# Antibody Fv variants against a DUF1918 domain-containing protein

The target was a DUF1918 domain-containing protein from Mycobacteriaceae.

Target sequence: MAIMNWCDAIETHPSQIRVGDIIGTRHPTELRLTVKMISGPQSGPGQWTFFSRDDNGQQRTSTFGEGELVRRYAKAS

Starting Fv, numbered sequentially along each chain: VH: EVQLVQSGAEVKKPGSSVKVSCKASGGSFRRSYISWVRQAPGQGLEWMGAIILIHRQINYAQKFQGRVTITADESTSTAYMELSSLRSEDTAVYYCARWLIDEPLEDYWGQGTLVTVSS VL: NFMLTQPHSVSESPGKTVTISCTRSSGSIDDGFLQWYQQRPGSAPTTVIYEENKRPSGVPDRFSGSIDSSSNSASLTISGLKTEDEADYYCQSLDFYTQLWVFGGGTKLTVL

Predicted structure:
């Protein structure tokens, strides 16, 4: 069991995620995603789409709603 | 299967407007990322703008800001591009291209719509 | 903003290999999603490479894409050239910072 991996993430509202942050998948996995681009609501509640690259350089997108939390492993430096 | 069917060719006078439609099938329309691209005769591809439906986010190329309006109607699974104040140099084939959020970034293109602007 | 520069034309004989370059003028080639399109005369563009190096279903494996970060460029390589490969080829980037598309100027491939 990889207990250290979940201890390194802070559950964060999608509105607080910034380009360069390291986030996890919607359901816990070992995969880490570097956020490259964010599309989201201009105002009010909505959904956020994070356009990311994973550890293998593969492009990944993920969409989170207002009532969901994103696992953030690191803030952008 | 993802398919895009565009409205038919149009002949327009300078100063008027044109509205091209792009009906999408396959996949959830709400997850569409739809771009509009034009190509003047003998020229390359020129991006005009895009809409990301799930966010109602619209990005316009600077060249077309103020003249182009991109909209979508979820009830008919149709995107629209309207170009106003037409000039002869707006004569081109107009394409829509679609890709789905949370899927691979493989674009699918409509068949194109020829718009001819002549006096 | 940046430009994507492609050679205006390339030519090669059937059976040979050609490489079409796509160089980004400012910022990093890695800071966008990079696509390649084929356009035959009178037809809409079709995707031959997406996400830098992936092929859509139905695109032959003799088409390949690559990125060279050190030269700030992308390449489309077509091996085993066939006369049906004669077309215009465009690279395109969806830029991460601006969220805008940028097209290369296009390359006319002639198969002699």
């Amino acid at each position: 069991m990889a207990i250290m991996n979940w201890c390194d993430a802070i559950e964060t509202h999608p509105s607080q995620i910034r380009v360069g942050d390291i986030i996890g998948t919607r359901h816990p996995t070992e995969l880490r995603l570097t956020v490259k681009m964010i599309s989201g609501p201009q105002s009010g509640p909505g959904q956020w789409t994070f356009f990311s690259r994973d550890d293998n350089g593969q492009q990944r997108t993920s969409t989170f709603g207002e009532g969901e939390l994103v696992r953030r492993y690191a803030k952008a430096s | 299967e993802v398919q895009l069917v565009q409205s038919g060719a149009e002949v327009k006078k300078p100063g008027s407007s044109v509205k091209v439609s792009c009906k999408a099938s396959g996949g959830s329309f709400r997850r569409s990322y739809i771009s509009w691209v034009r190509q003047a005769p003998g020229q390359g591809l020129e991006w005009m703008g895009a809409i990301i439906l799930i966010h109602r986010q619209i990005n316009y190329a600077q060249k077309f800001q103020g003249r182009v309006t991109i909209t979508a109607d979820e009830s008919t699974s149709t995107a629209y591009m309207e170009l106003s104040s037409l000039r002869s140099e707006d004569t081109a084939v107009y394409y829509c291209a679609r890709w789905l959020i949370d899927e691979p970034l493989e674009d699918y293109w409509g068949q194109g719509t020829l718009v001819t602007v002549s006096s | 903003n940046f430009m994507l520069t492609q050679p205006h034309s390339v030519s090669e004989s059937p059976g040979k290999t050609v490489t079409i370059s796509c160089t980004r003028s400012s910022g990093s080639i890695d800071d966008g999603f990079l696509q390649w399109y084929q356009q035959r005369p009178g037809s809409a563009p079709t995707t031959v490479i997406y996400e830098e190096n992936k092929r859509p279903s139905g695109v032959p494996d003799r088409f390949s894409g690559s990125i060279d970060s050190s030269s700030n460029s992308a390449s489309l390589t077509i091996s085993g050239l066939k006369t049906e490969d004669e077309a215009d080829y465009y690279c395109q980037s969806l830029d991460f910072y601006t969220q805008l598309w940028v097209f290369g100027g296009g390359t006319k491939l002639t198969v002699l």

Every structure and binding effect described here was computed, not measured.

## 1. Light F33L + light L94N

In the starting design, the first reference, light F33 rested against target F51 and Q59, and light L94 against target M37. The pair of changes was expected to weaken binding greatly. No reliable complex emerged. Lost hydrophobic contact was a likely cause, though the two effects could not be separated.

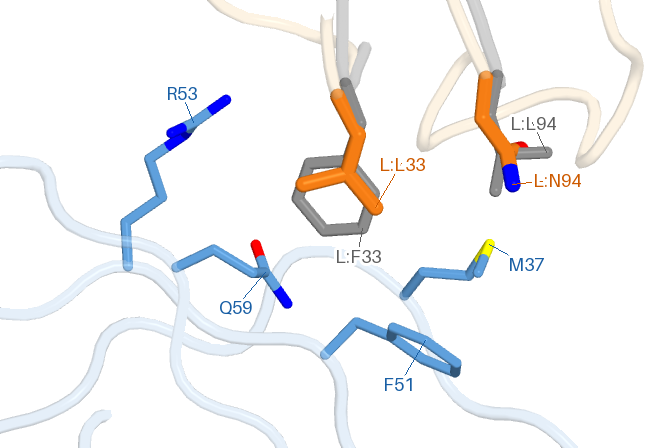
Light F33L + light L94N near target M37, F51, R53 and Q59, with old side chains gray, new ones orange and target residues blue. Each close-up shows one of several predicted models, with close polar atoms joined by dashes; the text goes by what most predictions agree on, which may be fewer bonds.

## 2. Heavy H55D + light G32E

Heavy H55 touched target G40 and W48 and hydrogen-bonded to S39, Q47 and T49, while the light G32 backbone bonded to target R53. The variant was predicted to lose much of its affinity. It could not be placed confidently, perhaps because a carboxylate was costly to bury at either site.

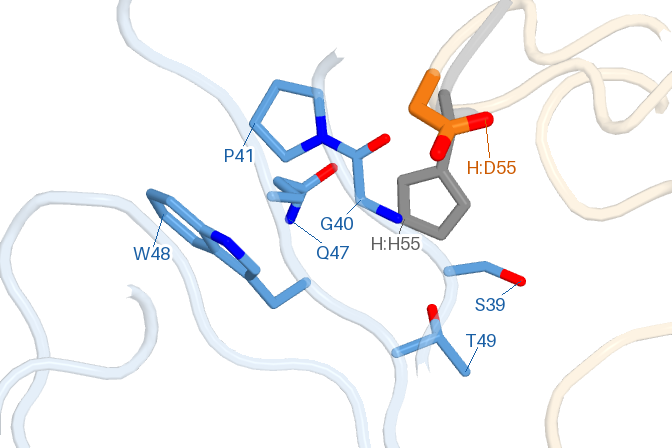
Heavy H55D laid onto the reference pose, near target S39, G40, Q47, W48 and T49.

## 3. Heavy H55T + heavy L105S

Heavy H55 lay against target S39, G40 and Q47 through T49, while heavy L105 only grazed target Q59. Given these changes, the variant was expected to far surpass the reference in binding, and it became the new reference.

Heavy T55 hydrogen-bonded to target S39 and paired backbones with Q42, and heavy S105 bonded to target Q59, which lost its bond to light E52. Heavy I52, heavy I54 and light F33 gained contact with target F51, T63 and M37, respectively. Small hydroxyl side chains probably suited these polar sites, but neither change could be credited alone.

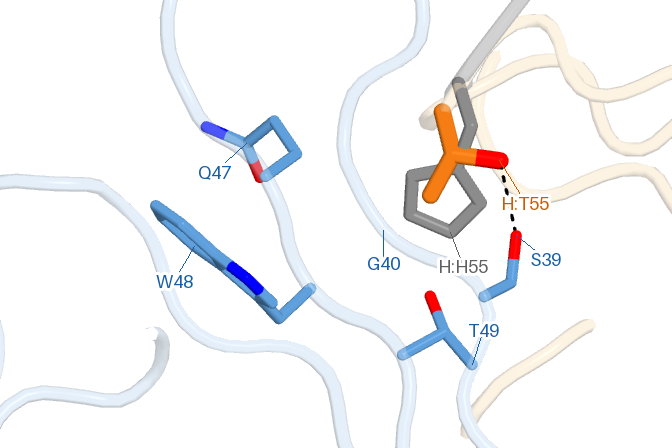
Heavy H55T near target S39, G40, Q47, W48 and T49.

## 4. Heavy R30P + heavy I52T

Heavy R30 brushed target Q47, and heavy I52 leaned on target F51. These changes were expected to weaken binding sharply. Heavy P30 held no steady contact, heavy T52 scarcely reached target S39, and both heavy T52 and I101 were off target F51. Uncovering that ring plausibly hurt, although proline could also have strained CDR-H1.

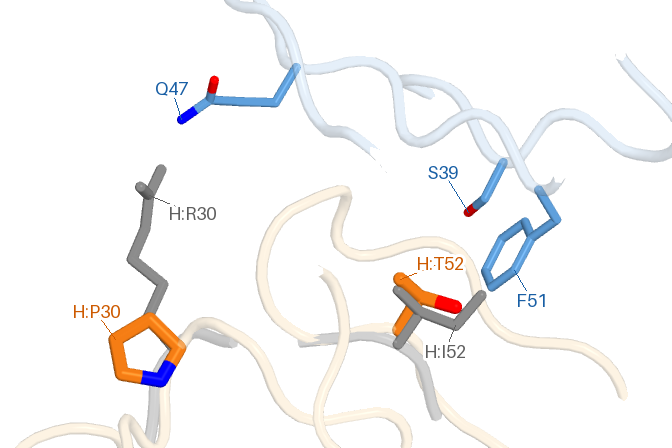
Heavy R30P + heavy I52T near target S39, Q47 and F51.

## 5. Heavy I52T + heavy E103Y

Heavy I52 met target F51, while heavy E103 hardly touched target T61. The variant was predicted to lose considerable affinity. Heavy T52 hydrogen-bonded to target S39, and heavy Y103 found no stable partner. As in variant 4, heavy T55 lost its backbone bond to target Q42, casting suspicion on the shared heavy I52T without isolating it.

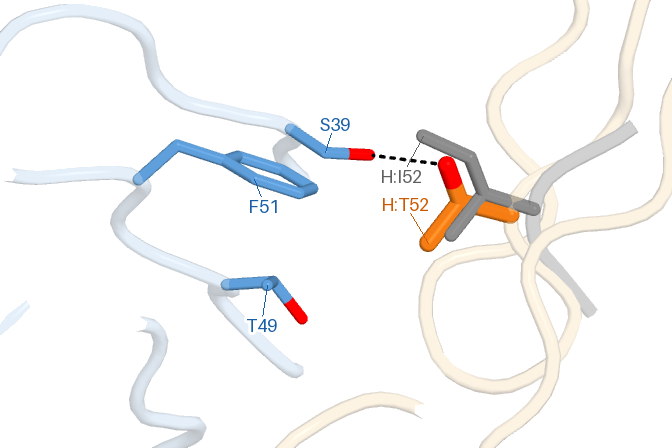
Heavy I52T near target S39, T49 and F51.

## 6. Light F96L

Light F96, in CDR-L3, covered target K36 and M37. With leucine there, the variant was expected to fall far short of the reference in binding. Light L96 kept both partners, but contacts lapsed elsewhere, including light F33 with target M37 and heavy I54 with target T63. The broader ring may have helped seat the whole Fv.

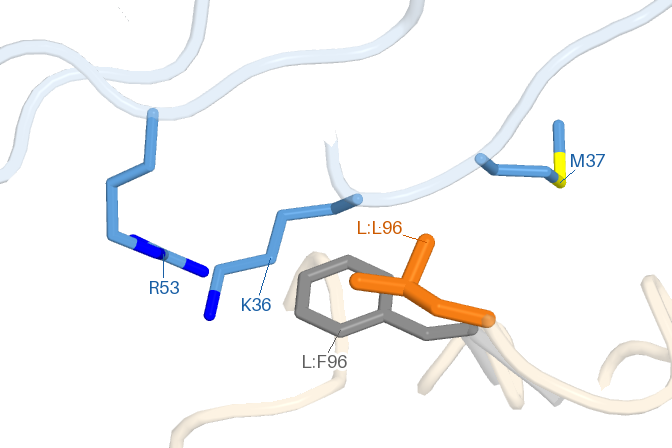
Light F96L near target K36, M37 and R53.

## 7. Light L94F

Light L94 sat against target M37. The change was expected to weaken binding substantially. Light F94 still reached that methionine, but CDR-H3 lost contacts with target T49, T61 and Q59. The extra bulk probably disturbed this neighboring loop.

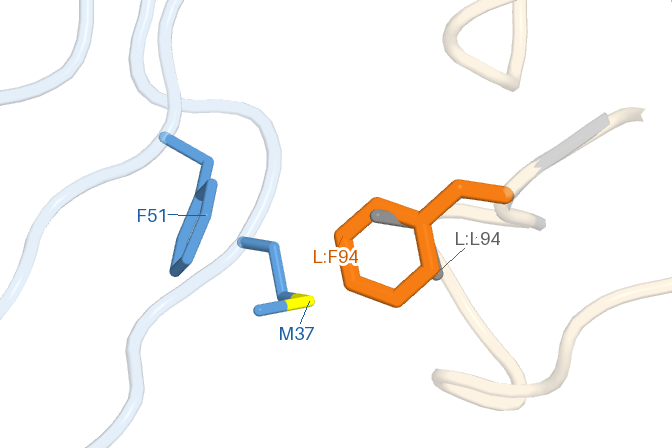
Light L94F near target M37 and F51.

## 8. Heavy D102L + light G32E

Heavy D102 hydrogen-bonded along target T61, S62 and T63, and the light G32 backbone bonded to target R53. The variant was predicted to suffer a large loss of affinity. No dependable pose was found. Leucine could not reproduce aspartate's side-chain bonds, but light G32E, shared with variant 2, might also have been responsible.

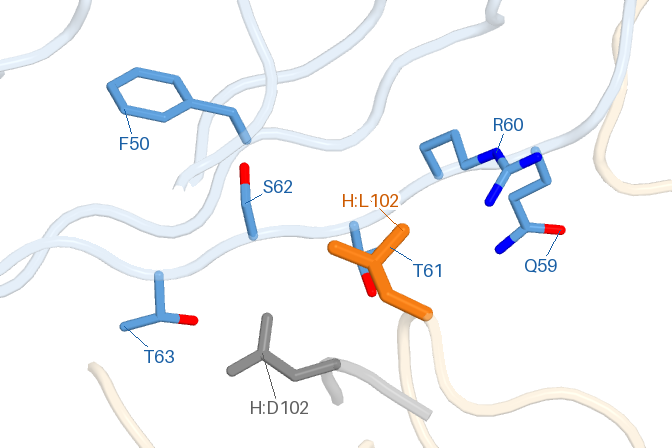
Heavy D102L laid onto the reference pose, near target T61, S62 and T63.

## 9. Heavy T55L

Heavy T55 hydrogen-bonded to target S39 and Q42 and touched G40 and Q47. Given this change, binding was expected to fall well below that of the reference. Heavy L55 contacted target S39, Q47 and W48 without either bond, and heavy I52 left target F51. A larger, nonpolar side chain apparently shifted CDR-H2.

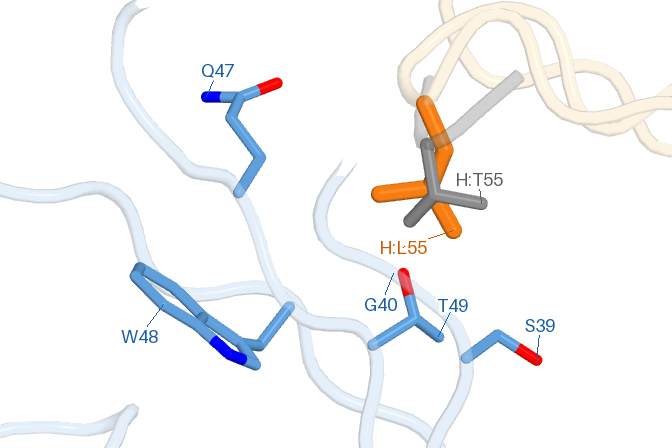
Heavy T55L near target S39, G40, Q47, W48 and T49.

## 10. Heavy W99I + light F33T

Both original rings pressed against target F51, with light F33 also reaching target M37, R53 and Q59. Replacing them was expected to weaken binding severely. Heavy I99 made no lasting contact, and light T33 only skimmed target R53 and Q59. The smaller side chains likely left target F51 poorly enclosed, though their separate costs were unknown.

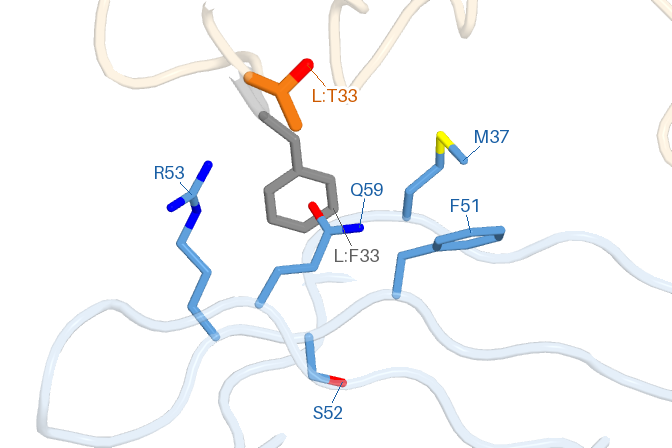
Light F33T near target M37, F51, R53 and Q59.

## 11. Heavy T55H

This change restored the starting histidine in place of the threonine bonded to target S39 and Q42, while keeping heavy S105. The variant was predicted to lose a great deal of affinity. Histidine recovered its original contacts, but heavy I52 and I54 parted from target F51 and T63. The reversal isolated a benefit of threonine, probably that its compactness let its neighbors settle onto the target.

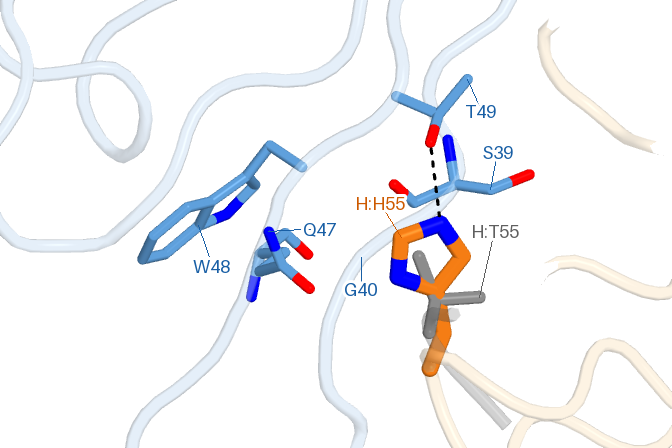
Heavy T55H near target S39, G40, Q47, W48 and T49.

## 12. Light D30Y

Light D30, in CDR-L1, made only glancing contact with target R53. Given tyrosine there, the variant was expected to surpass the reference in binding, and the change was carried forward. Light Y30 hydrogen-bonded to target R53 through its backbone, although some other contacts lapsed, including heavy S105 with target Q59. Since the ring had no evident partner, the benefit may have come from loop positioning.

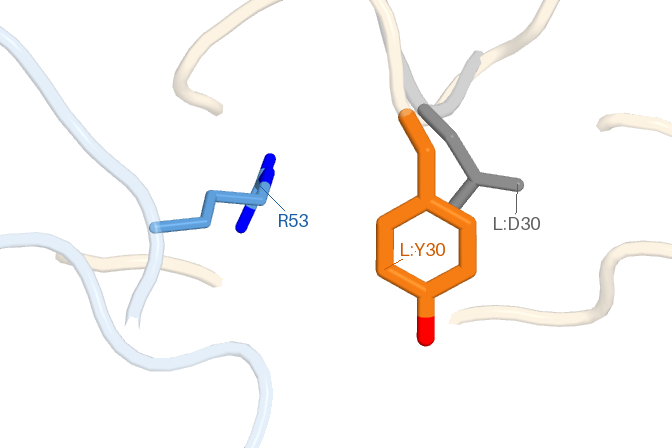
Light D30Y near target R53.

## 13. Heavy E103G

Heavy E103, in CDR-H3, lay just within reach of target T61. The change was expected to improve binding, and this variant became the reference. Heavy G103 remained equally peripheral, but heavy W99 gained contact with target T61 and heavy S105 regained its bond to target Q59. Glycine's flexibility, or removal of an unpaired charge, may have let the loop fit more closely.

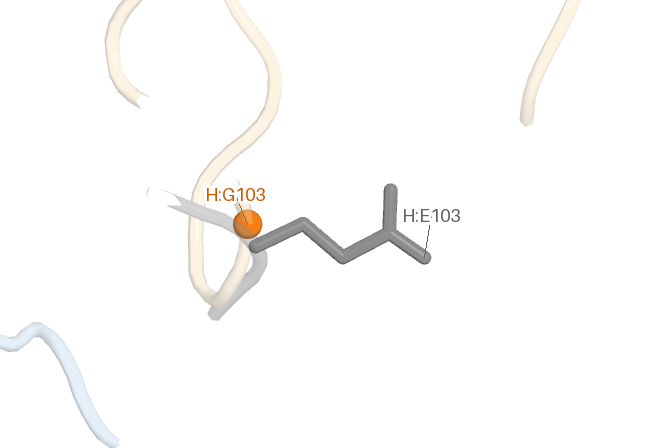
Heavy E103G, with no target residue near enough to be drawn.

## 14. Heavy T55M

Heavy T55 still held its hydrogen bonds to target S39 and Q42. The methionine variant was predicted to lose affinity steeply. It gave no trustworthy pose, but the result fitted the apparent preference here for a short side chain bearing a hydroxyl.

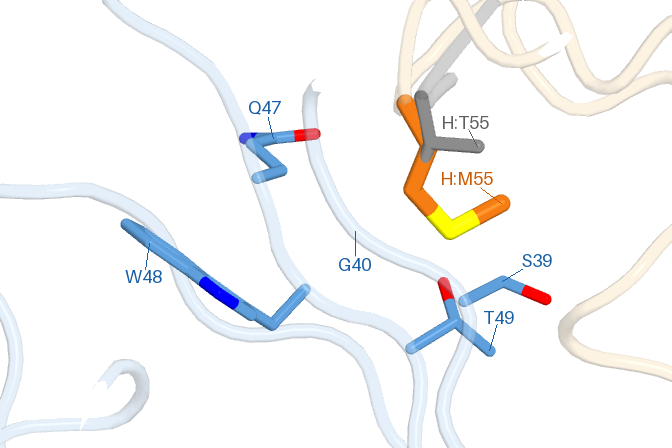
Heavy T55M near target S39, G40, Q47, W48 and T49.

## 15. Heavy I52K

Heavy I52 rested on target F51. With lysine there, the variant was expected to trail the reference in binding by a wide margin. Its placement was uncertain. A long, charged side chain was presumably a poor substitute in this hydrophobic contact.

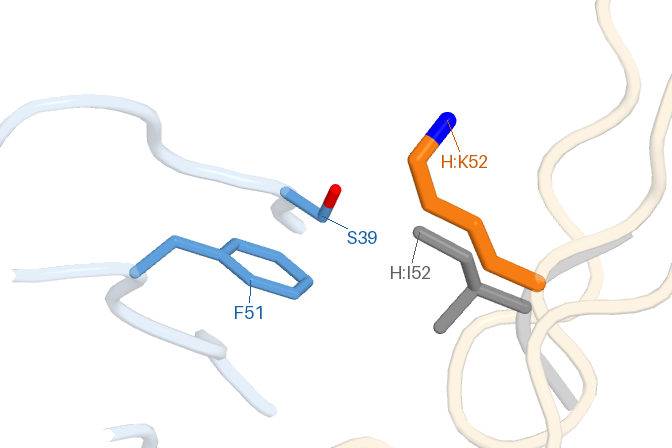
Heavy I52K near target S39 and F51.

## 16. Heavy I54V + light F96N

Heavy I54 touched target Q47 and T63, and light F96 lay over target K36 and M37. The changes were expected to weaken binding markedly. The Fv adopted a different pose, with heavy V54 on target F51 and light N96 hydrogen-bonded to target R18 and V19. This suggested that one or both changes had undermined the original fit.

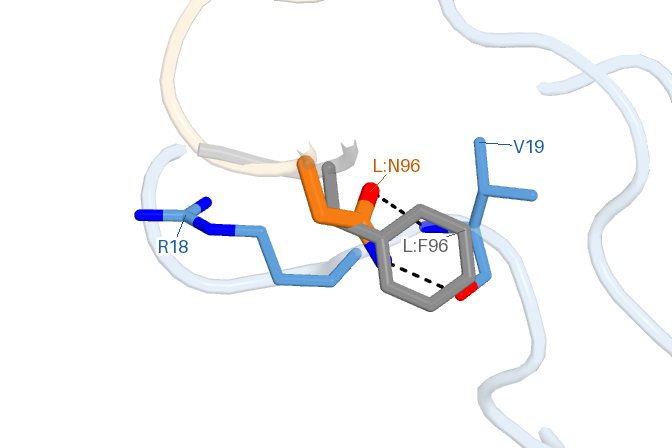
Light F96N near target R18 and V19, with the earlier binder laid onto the new pose.

## 17. Light D95F

Light D95 had only marginal contact with target M37. The variant was predicted to lose much of its affinity. No convincing complex formed, and the direct contacts did not explain the loss. Aspartate may have supported the shape of CDR-L3.

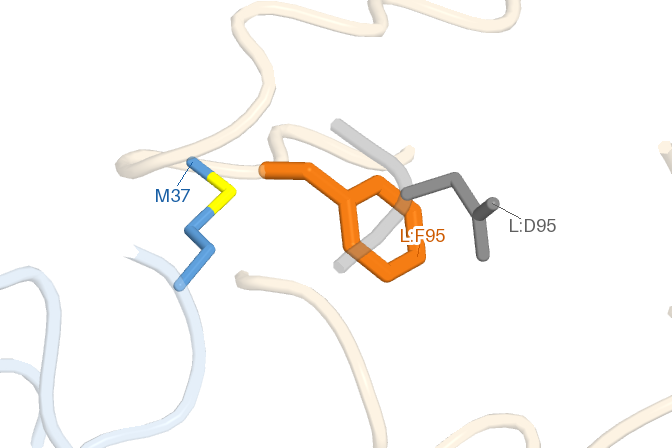
Light D95F laid onto the reference pose, near target M37.

## Final design

The best design was variant 13, carrying heavy H55T + heavy E103G + heavy L105S + light D30Y. It was predicted to bind far better than the start, with a confidently modelled interface.

Final Fv: VH: EVQLVQSGAEVKKPGSSVKVSCKASGGSFRRSYISWVRQAPGQGLEWMGAIILITRQINYAQKFQGRVTITADESTSTAYMELSSLRSEDTAVYYCARWLIDGPSEDYWGQGTLVTVSS VL: NFMLTQPHSVSESPGKTVTISCTRSSGSIYDGFLQWYQQRPGSAPTTVIYEENKRPSGVPDRFSGSIDSSSNSASLTISGLKTEDEADYYCQSLDFYTQLWVFGGGTKLTVL

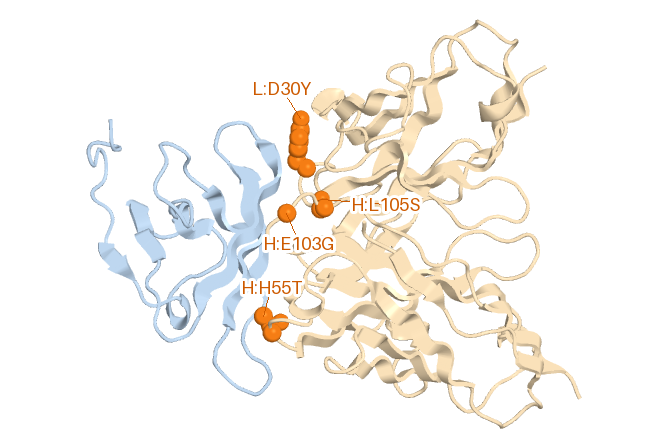
The final complex, with the target pale blue, the binder pale orange and side chains that differ from the start as orange spheres.

## What the predictions favored

The predictions favored hydrophobic cover for target F51 and M37: aromatic rings at heavy 99, light 33 and light 96, isoleucine at heavy 52, and leucine at light 94.

Around that center they favored short polar side chains: threonine at heavy 55 for target S39 and, less certainly, aspartate at heavy 102 for target T61 through T63 and serine at heavy 105 for target Q59. Glycine was preferred to glutamate at heavy 103. Target R53 was held by the backbones of light Y30 and G32 and a salt bridge from light E52.

The changes to avoid were larger residues at heavy 55 or light 94, lysine at heavy 52, smaller replacements for the aromatic rings, and phenylalanine at light 95. Threonine at heavy 52 and acidic residues at heavy 55 or light 32 also looked unfavorable, though they were tested only alongside other changes.